# Designing a minibinder for the strand edge of a thioesterase

An exposed β-strand edge poses a chemical problem. Its backbone offers hydrogen bonds that water can also satisfy, so a binder must pair with it while fitting the charged, aromatic and aliphatic side chains around it. Here the edge belongs to a thioesterase superfamily protein from Desulfarculaceae. All structures and binding outcomes below are predicted by a model, not measured.

Target sequence: MIHRWRMRPLFGDTDSMGVVYHGNYLRYFERGRAELMRAAGRAYTELMDLGLHLPVSEAWVKYHRPARYDDDLVIETSVDWIKKASLRFEYKIVRAAGDDEVLLVSGATVHACVDGQGRVRPLPQWLTGLTKRSDE

Starting binder: MWSEEELVVFLLNQEIIQKLIEAADEASKKNGGGKGETVYVRLSLKEIRKLFKKARKAVKKILQ

A model of the two together, with the target as the first chain:
Amino acid sequence: MIHRWRMRPLFGDTDSMGVVYHGNYLRYFERGRAELMRAAGRAYTELMDLGLHLPVSEAWVKYHRPARYDDDLVIETSVDWIKKASLRFEYKIVRAAGDDEVLLVSGATVHACVDGQGRVRPLPQWLTGLTKRSDE
Amino acid sequence: MWSEEELVVFLLNQEIIQKLIEAADEASKKNGGGKGETVYVRLSLKEIRKLFKKARKAVKKILQ
């Protein structure tokens, strides 16, 4: 399942050259995965109620073309895999240009499930529903 | 209002973002602009625990 979230960069997201700061794409990725989880009927705060956190342990970002202030962006997010104590999201950020979409940024994040002391813990079983396959 | 744990997660996320910004800046310097570049950041379990500890200290200061 690919989740699509539409947004426009704010002026505060950009540098003096009018392009989105490299690090802000991670914040867009975070928006994407948060909205994916919300669309699946789960909020990140449910993990926090269990004393669990999903820090990013690995991140890949490929910068094809910069995003600029007020571009009409779509953040495409999907869950690639879920393991016992980790999961991976994949992202694409595209700019809508009429009927076309231009790829600006792609990437992935891997998250470790940890408790409040940073110790590895199993993911809650209900999170496995994020990769629900149509043939199941 | 954010709980202590929510503030810790927020501060931890900020640290990870800062690491990526630094890595992207390094890649940009090497390749003259970062066009088509893949930037990779990884945190060991030890680093994650260290960032949790740092974030908890910062949260206690904020909540005082």

The 64-residue binder lays its strand along target Ser57 to Tyr63, while its two helices cover neighboring surfaces. Each candidate mutates the reference, the best binder so far, and is compared with it. Mutations carry forward only when a candidate becomes the reference.

## The first helix and the paired strand

What does Phe10Met do?

Predicted binding is about unchanged, and the reference stays. Neither side chain at this first-helix position keeps in contact with the target.

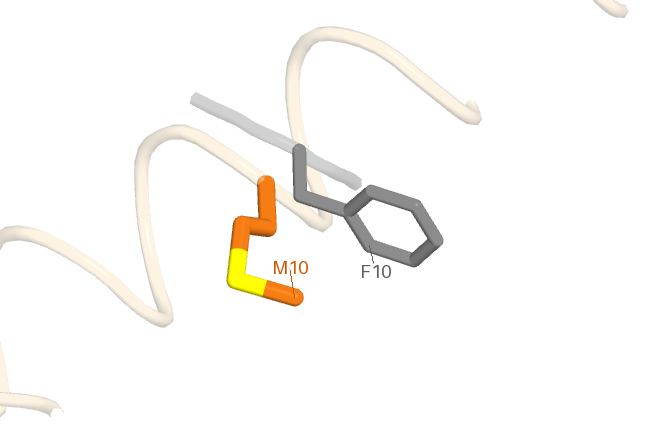
Phe10Met, with the old side chain gray and the new orange; target residues, otherwise blue, are too distant to be drawn. The close-ups each come from a single predicted structure, whose polar contacts are dashed; only those that persist from model to model count as bonds in the text.

How does Val9Ala/Glu37Met/Arg42Ser fare?

It outperforms the reference in silico and replaces it. On the binder strand, Met37 keeps the backbone hydrogen bond to target Tyr63 and adds side-chain contact, plausibly because methionine suits an aromatic ring. Ser42 gives up a salt bridge to target Glu58, and helical Ala9 loosens contact with target His53. No single mutation can be credited.

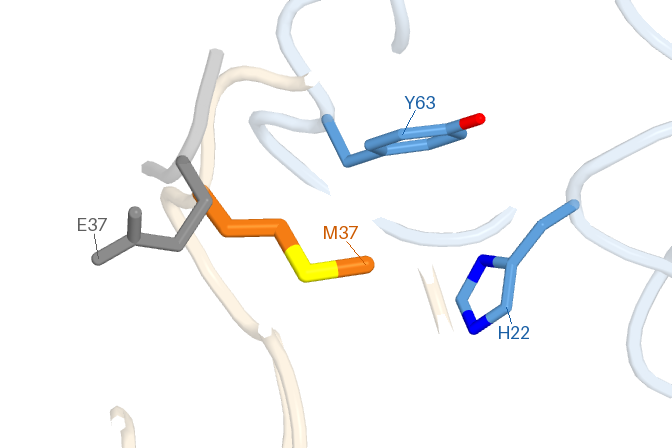
Glu37Met with target His22 and Tyr63.

## Around target His22

What follows from Ala24Val/Gly33Phe/Lys35Glu?

This is a better predicted binder and becomes the reference. In the binder loop, Phe33 rests against target His22 and Tyr63, where glycine made no lasting contact. Helical Val24 keeps target His22 and adds Gly23, while position 35 stays peripheral. Covering the target's rings with nonpolar surface may explain the joint gain.

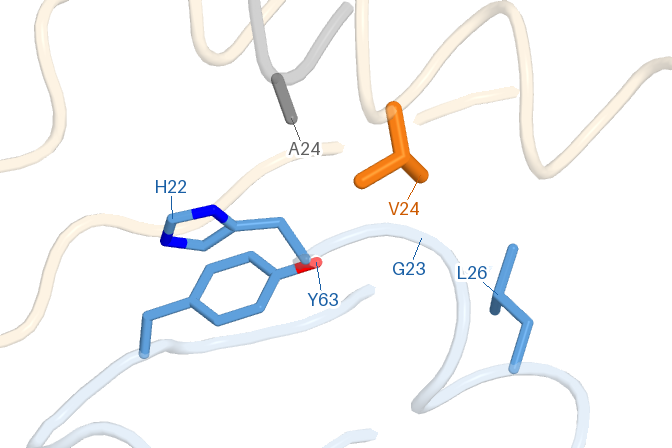
Ala24Val with target His22, Gly23, Leu26 and Tyr63.

How does Ser28Asn compare?

It underperforms in silico. Both side chains meet target His22 from the first helix, but binder contacts with target Gly23, Leu26 and Ala59 are lost elsewhere. The larger polar group may be awkward to bury here.

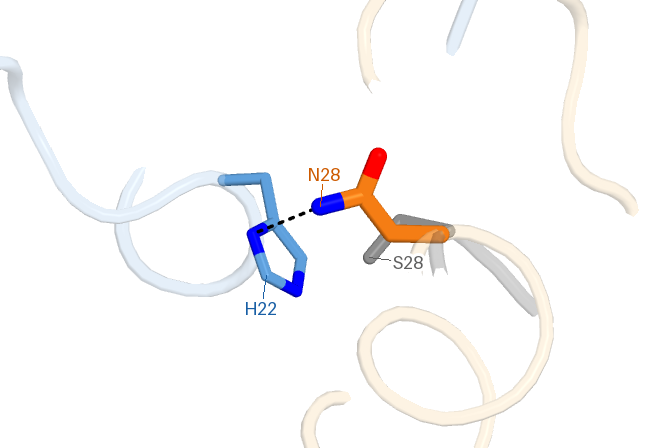
Ser28Asn beside target His22.

## Across the helices, loop and strand

What happens with Ile17Asn/Glu35Leu/Tyr40Arg/Phe52Gln?

By the model, it is less likely to bind. Asn17 trades contact with target Leu26 and Arg27 for a hydrogen bond to target Glu30. On the second helix, Gln52 replaces aromatic packing with hydrogen bonds to target His53, Asp115 and Gly118. Arg40 forms a salt bridge with target Glu58, and Leu35 remains marginal. The new polar bonds may not repay the lost nonpolar burial.

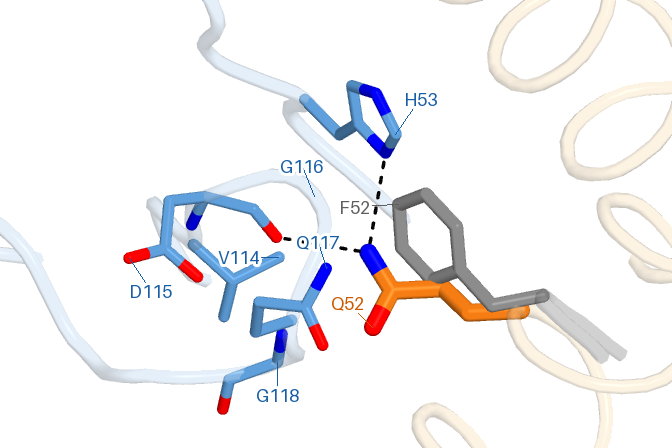
Phe52Gln with target His53 and the Val114 to Gly118 loop.

Where does Ile21Glu/Val24Leu/Phe33Tyr/Ser42Pro stand?

It is a poorer predicted binder. Glu21 gains a salt bridge to target Arg27, Leu24 shifts from target His22 and Gly23 to Leu26 and Val61, and Tyr33 keeps phenylalanine's partners. Pro42 loosens contact with target Glu58 and might strain the binder strand, though the cause is not isolated.

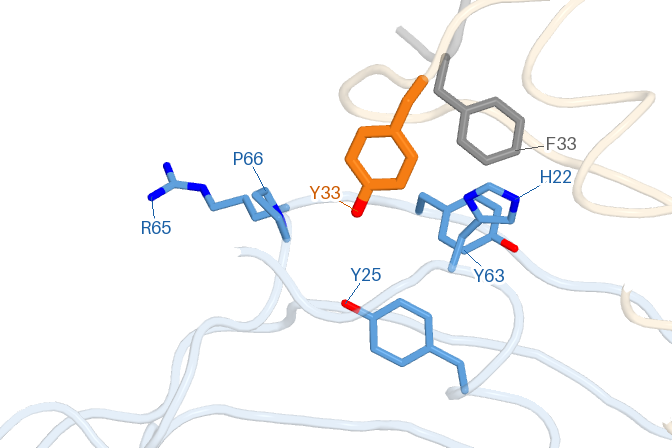
Phe33Tyr with target His22, Tyr25, Tyr63, Arg65 and Pro66.

What is the effect of Phe33Gln/Thr38Ile/Ile48Phe?

The candidate underperforms in silico. Gln33 lets go of target His22 and Tyr63. Ile38 reaches target Lys62, and Phe48 spreads from target Pro55 onto Val56 and Ser57, but its second-helix neighbors lose their fit against target Gly118 and Val120. Either uncovered rings or crowding could be responsible.

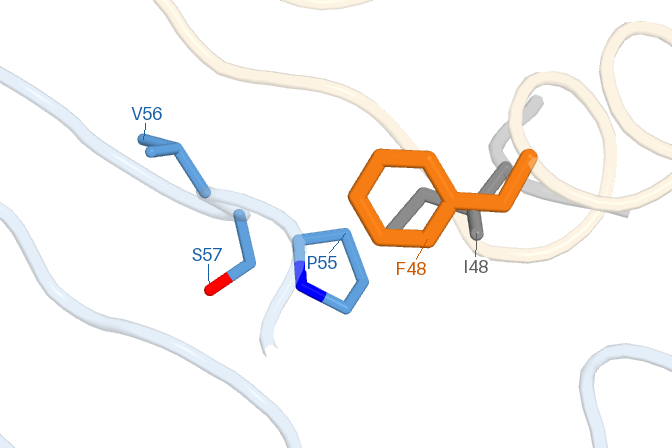
Ile48Phe with target Pro55, Val56 and Ser57.

How does the model judge Ile16Gln/Gln18Asp/Arg49Lys?

It finds binding less likely. Gln16 adds a hydrogen bond to the backbone of target Val56, Asp18 forms a salt bridge with target Arg27, and Lys49 stays against target Gly118. Binder Ser42 loses contact with target Glu58. These contacts do not readily explain the decline, although stripping water from Gln16 may be costly.

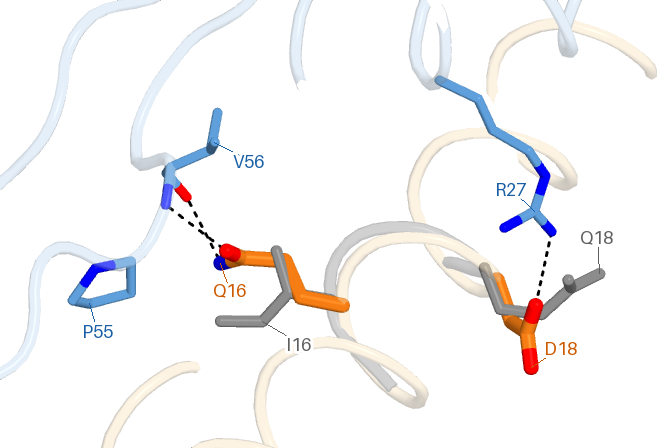
Ile16Gln/Gln18Asp with target Arg27, Pro55 and Val56.

## The surface around target His22 and Gly23

Does Phe33Val change the prediction?

Hardly, so the reference keeps Phe33. Valine still contacts target His22 and Tyr63, suggesting that a nonpolar side chain here need not be aromatic.

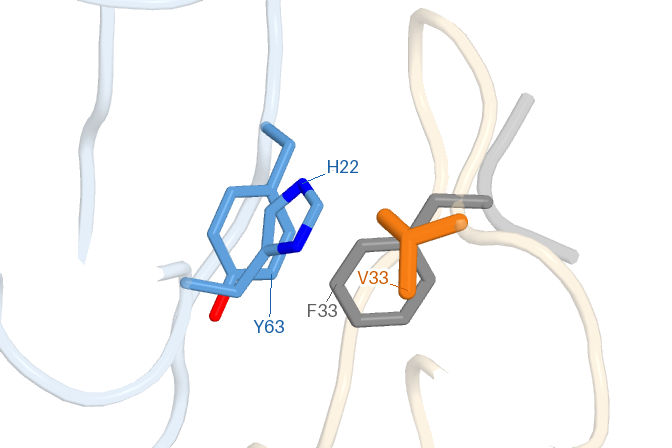
Phe33Val with target His22 and Tyr63.

What comes of Ile21Thr/Asp25Leu/Ser42Thr?

A poorer predicted binder results. Ile21 lay against target Gly23 and Arg27, whereas threonine only grazes target Gly23 and Leu26. Leu25 finds no regular partner, and Thr42 loosens contact with target Glu58. A slacker fit of the first helix is one possible cause.

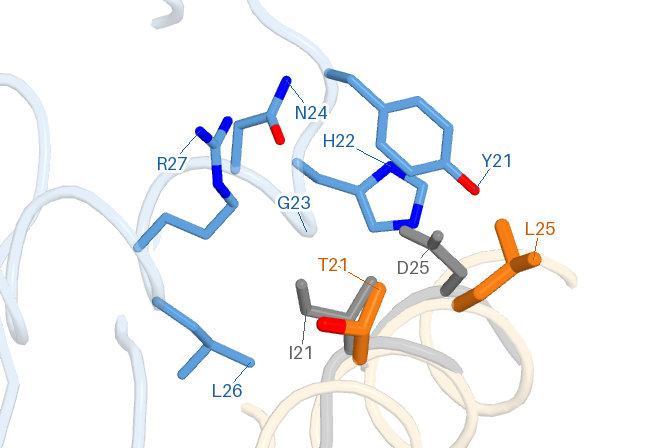
Ile21Thr/Asp25Leu with target Tyr21 to Asn24, Leu26 and Arg27.

How does Ser28Ile fare?

It outperforms the reference in silico by a large margin and takes its place. The partner is still target His22, so the difference probably lies in the kind of contact. Isoleucine and asparagine are similar in size yet have opposite effects here, which suggests that the face of this ring favors hydrocarbon over a polar group.

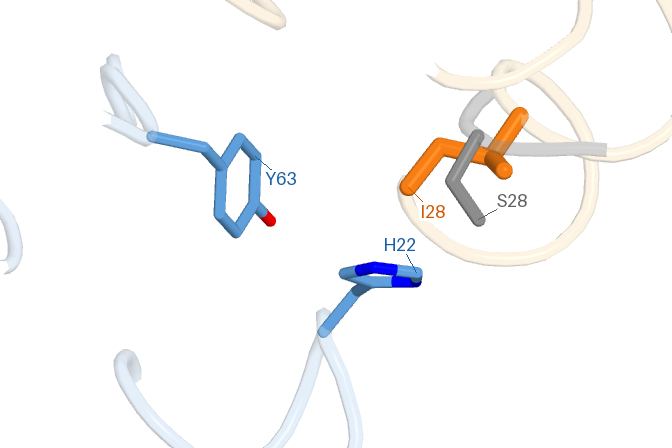
Ser28Ile with target His22 and Tyr63.

## The helices and their flanks

What does Leu12Phe/Asn13Gln/Phe52Leu/Arg56Lys do?

By the model it is more likely to bind, and it becomes the reference. Phe12 covers target His53 and Pro55, where leucine only brushed the histidine. Leu52 withdraws from that histidine and lies against target Gly116 and Gln117, so the two mutations may be complementary. Gln13 exchanges a hydrogen bond to target Glu30 for contact with target Tyr44, and Lys56 retains the bond to the backbone of target Gly116.

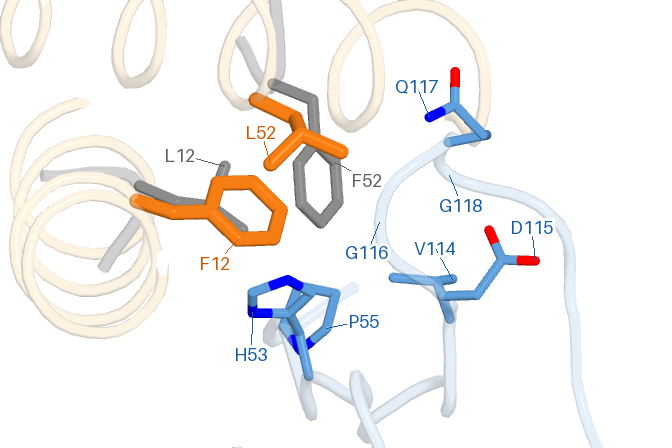
Leu12Phe/Phe52Leu with target His53, Pro55 and the Val114 to Gly118 loop.

How does Phe10Met/Gln14Glu/Ile62Ala compare?

It roughly ties in silico and is not kept. Met10 loosens the contact that Phe10 now makes with target Met48, Glu14 gains a salt bridge to target Arg27, and position 62 stays off the interface.

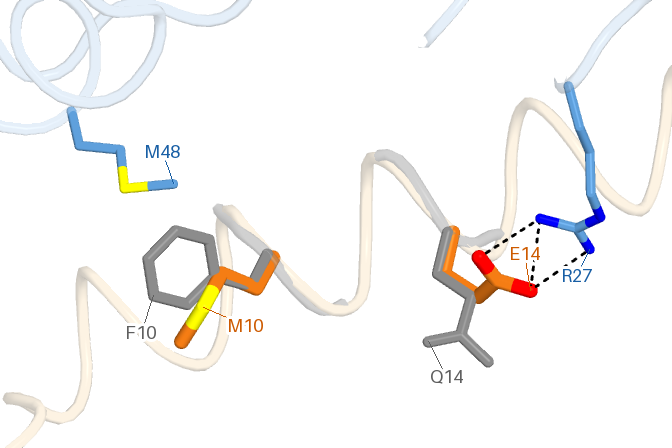
Phe10Met/Gln14Glu with target Arg27 and Met48.

What follows from Leu45Met?

The candidate is a comparable predicted binder, and Leu45 stays. Leucine sits against target Val120, whereas methionine only skims it and its neighbors, so a close fit here seems dispensable.

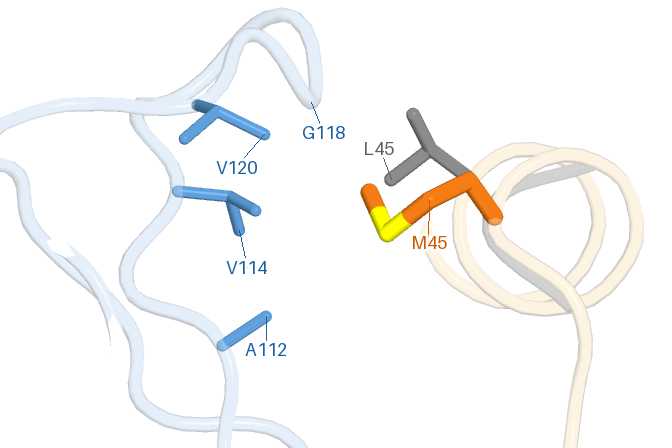
Leu45Met with target Ala112, Val114, Gly118 and Val120.

What happens with Lys54Glu?

The model sees little difference, and the reference stands. Neither residue engages the target, probably explaining why this second-helix position tolerates charge reversal.

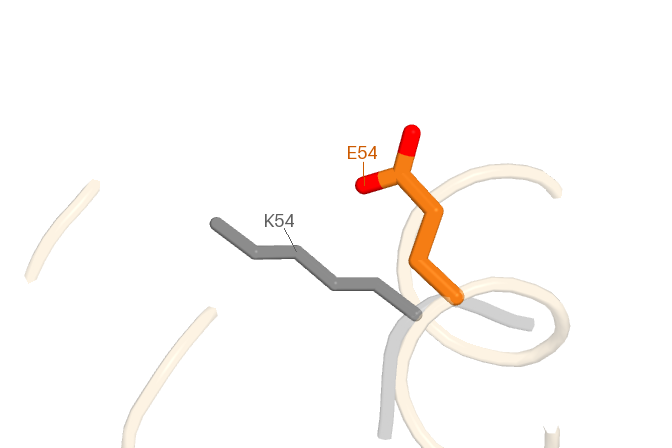
Lys54Glu, with no target residue near enough to draw.

What does Gln14Glu do alone?

Predicted binding stays level, so Gln14 remains. Glutamate pairs with target Arg27 where glutamine had no stable partner, but the attraction may only offset the cost of shedding water.

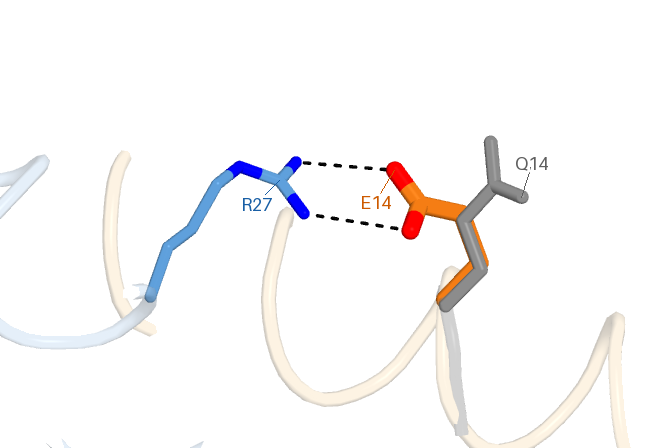
Gln14Glu beside target Arg27.

Where does Met1His/Asp25Glu/Asn31His stand?

It is about even in silico and is set aside. The longer Glu25 hydrogen-bonds to the backbone of target His22 and Gly23, a stretch that aspartate only grazed, without evident benefit. Binder positions 1 and 31 remain unengaged.

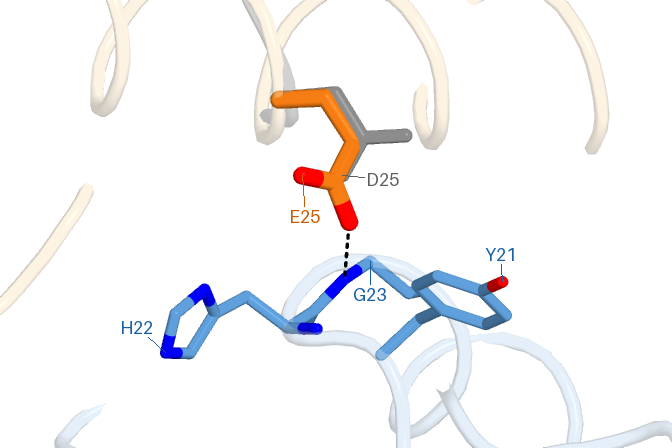
Asp25Glu with target Tyr21, His22 and Gly23.

What is the effect of Lys60Arg?

By the model, binding is about as likely as before, and the reference is unchanged. This second-helix position keeps its positive charge and still has no lasting target contact.

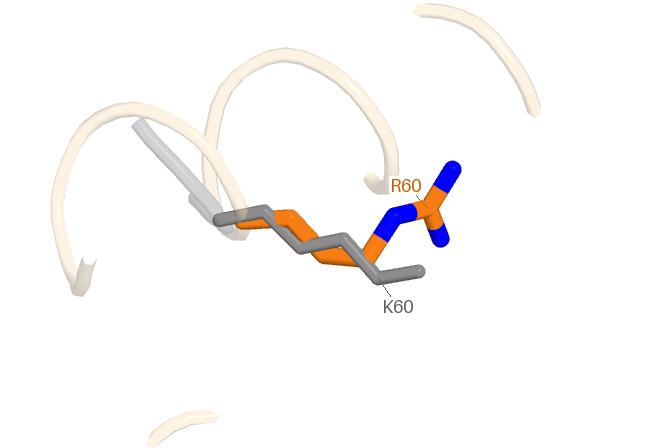
Lys60Arg, with no target residue near enough to draw.

## The whole interface

The best design is a far better predicted binder than the start, with a confidently modelled interface. It carries Val9Ala/Leu12Phe/Asn13Gln/Ala24Val/Ser28Ile/Gly33Phe/Lys35Glu/Glu37Met/Arg42Ser/Phe52Leu/Arg56Lys.

Final binder: MWSEEELVAFLFQQEIIQKLIEAVDEAIKKNGFGEGMTVYVSLSLKEIRKLLKKAKKAVKKILQ

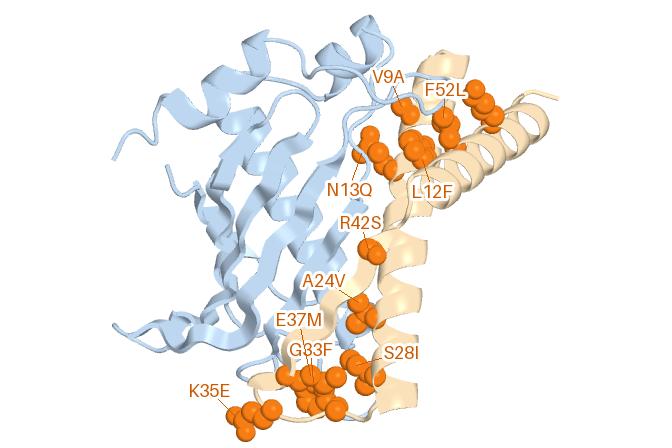
The final complex, with the target pale blue, the binder pale orange and side chains that differ from the start as orange spheres.

The predictions favor a paired strand flanked by nonpolar side chains. Binder positions 36, 37, 39, 41 and 43 supply backbone hydrogen bonds along target Ser57 to Tyr63. The clearest preference is for isoleucine at binder position 28, covering target His22 alongside binder Val24 and either phenylalanine or valine at 33.

On the first helix, the favored design sets aromatic Phe12 against target His53 and Pro55, and aliphatic Ile16, Ile17, Leu20 and Ile21 over target Gly23, Leu26 and Val56. On the second, Ile48 meets target Pro55, while Leu52 and the hydrogen-bond donors Arg49 and Lys56 hold the target's Gly116 to Gly118 loop.

The predictions argue against asparagine at binder position 28. Less firmly, because these mutations come in groups, they disfavor polar replacements at 16, 17, 21 and 52, glutamine at 33, proline at 42 and phenylalanine at 48. Extra salt bridges to target Arg27 bring no evident predicted gain, so nonpolar coverage takes priority.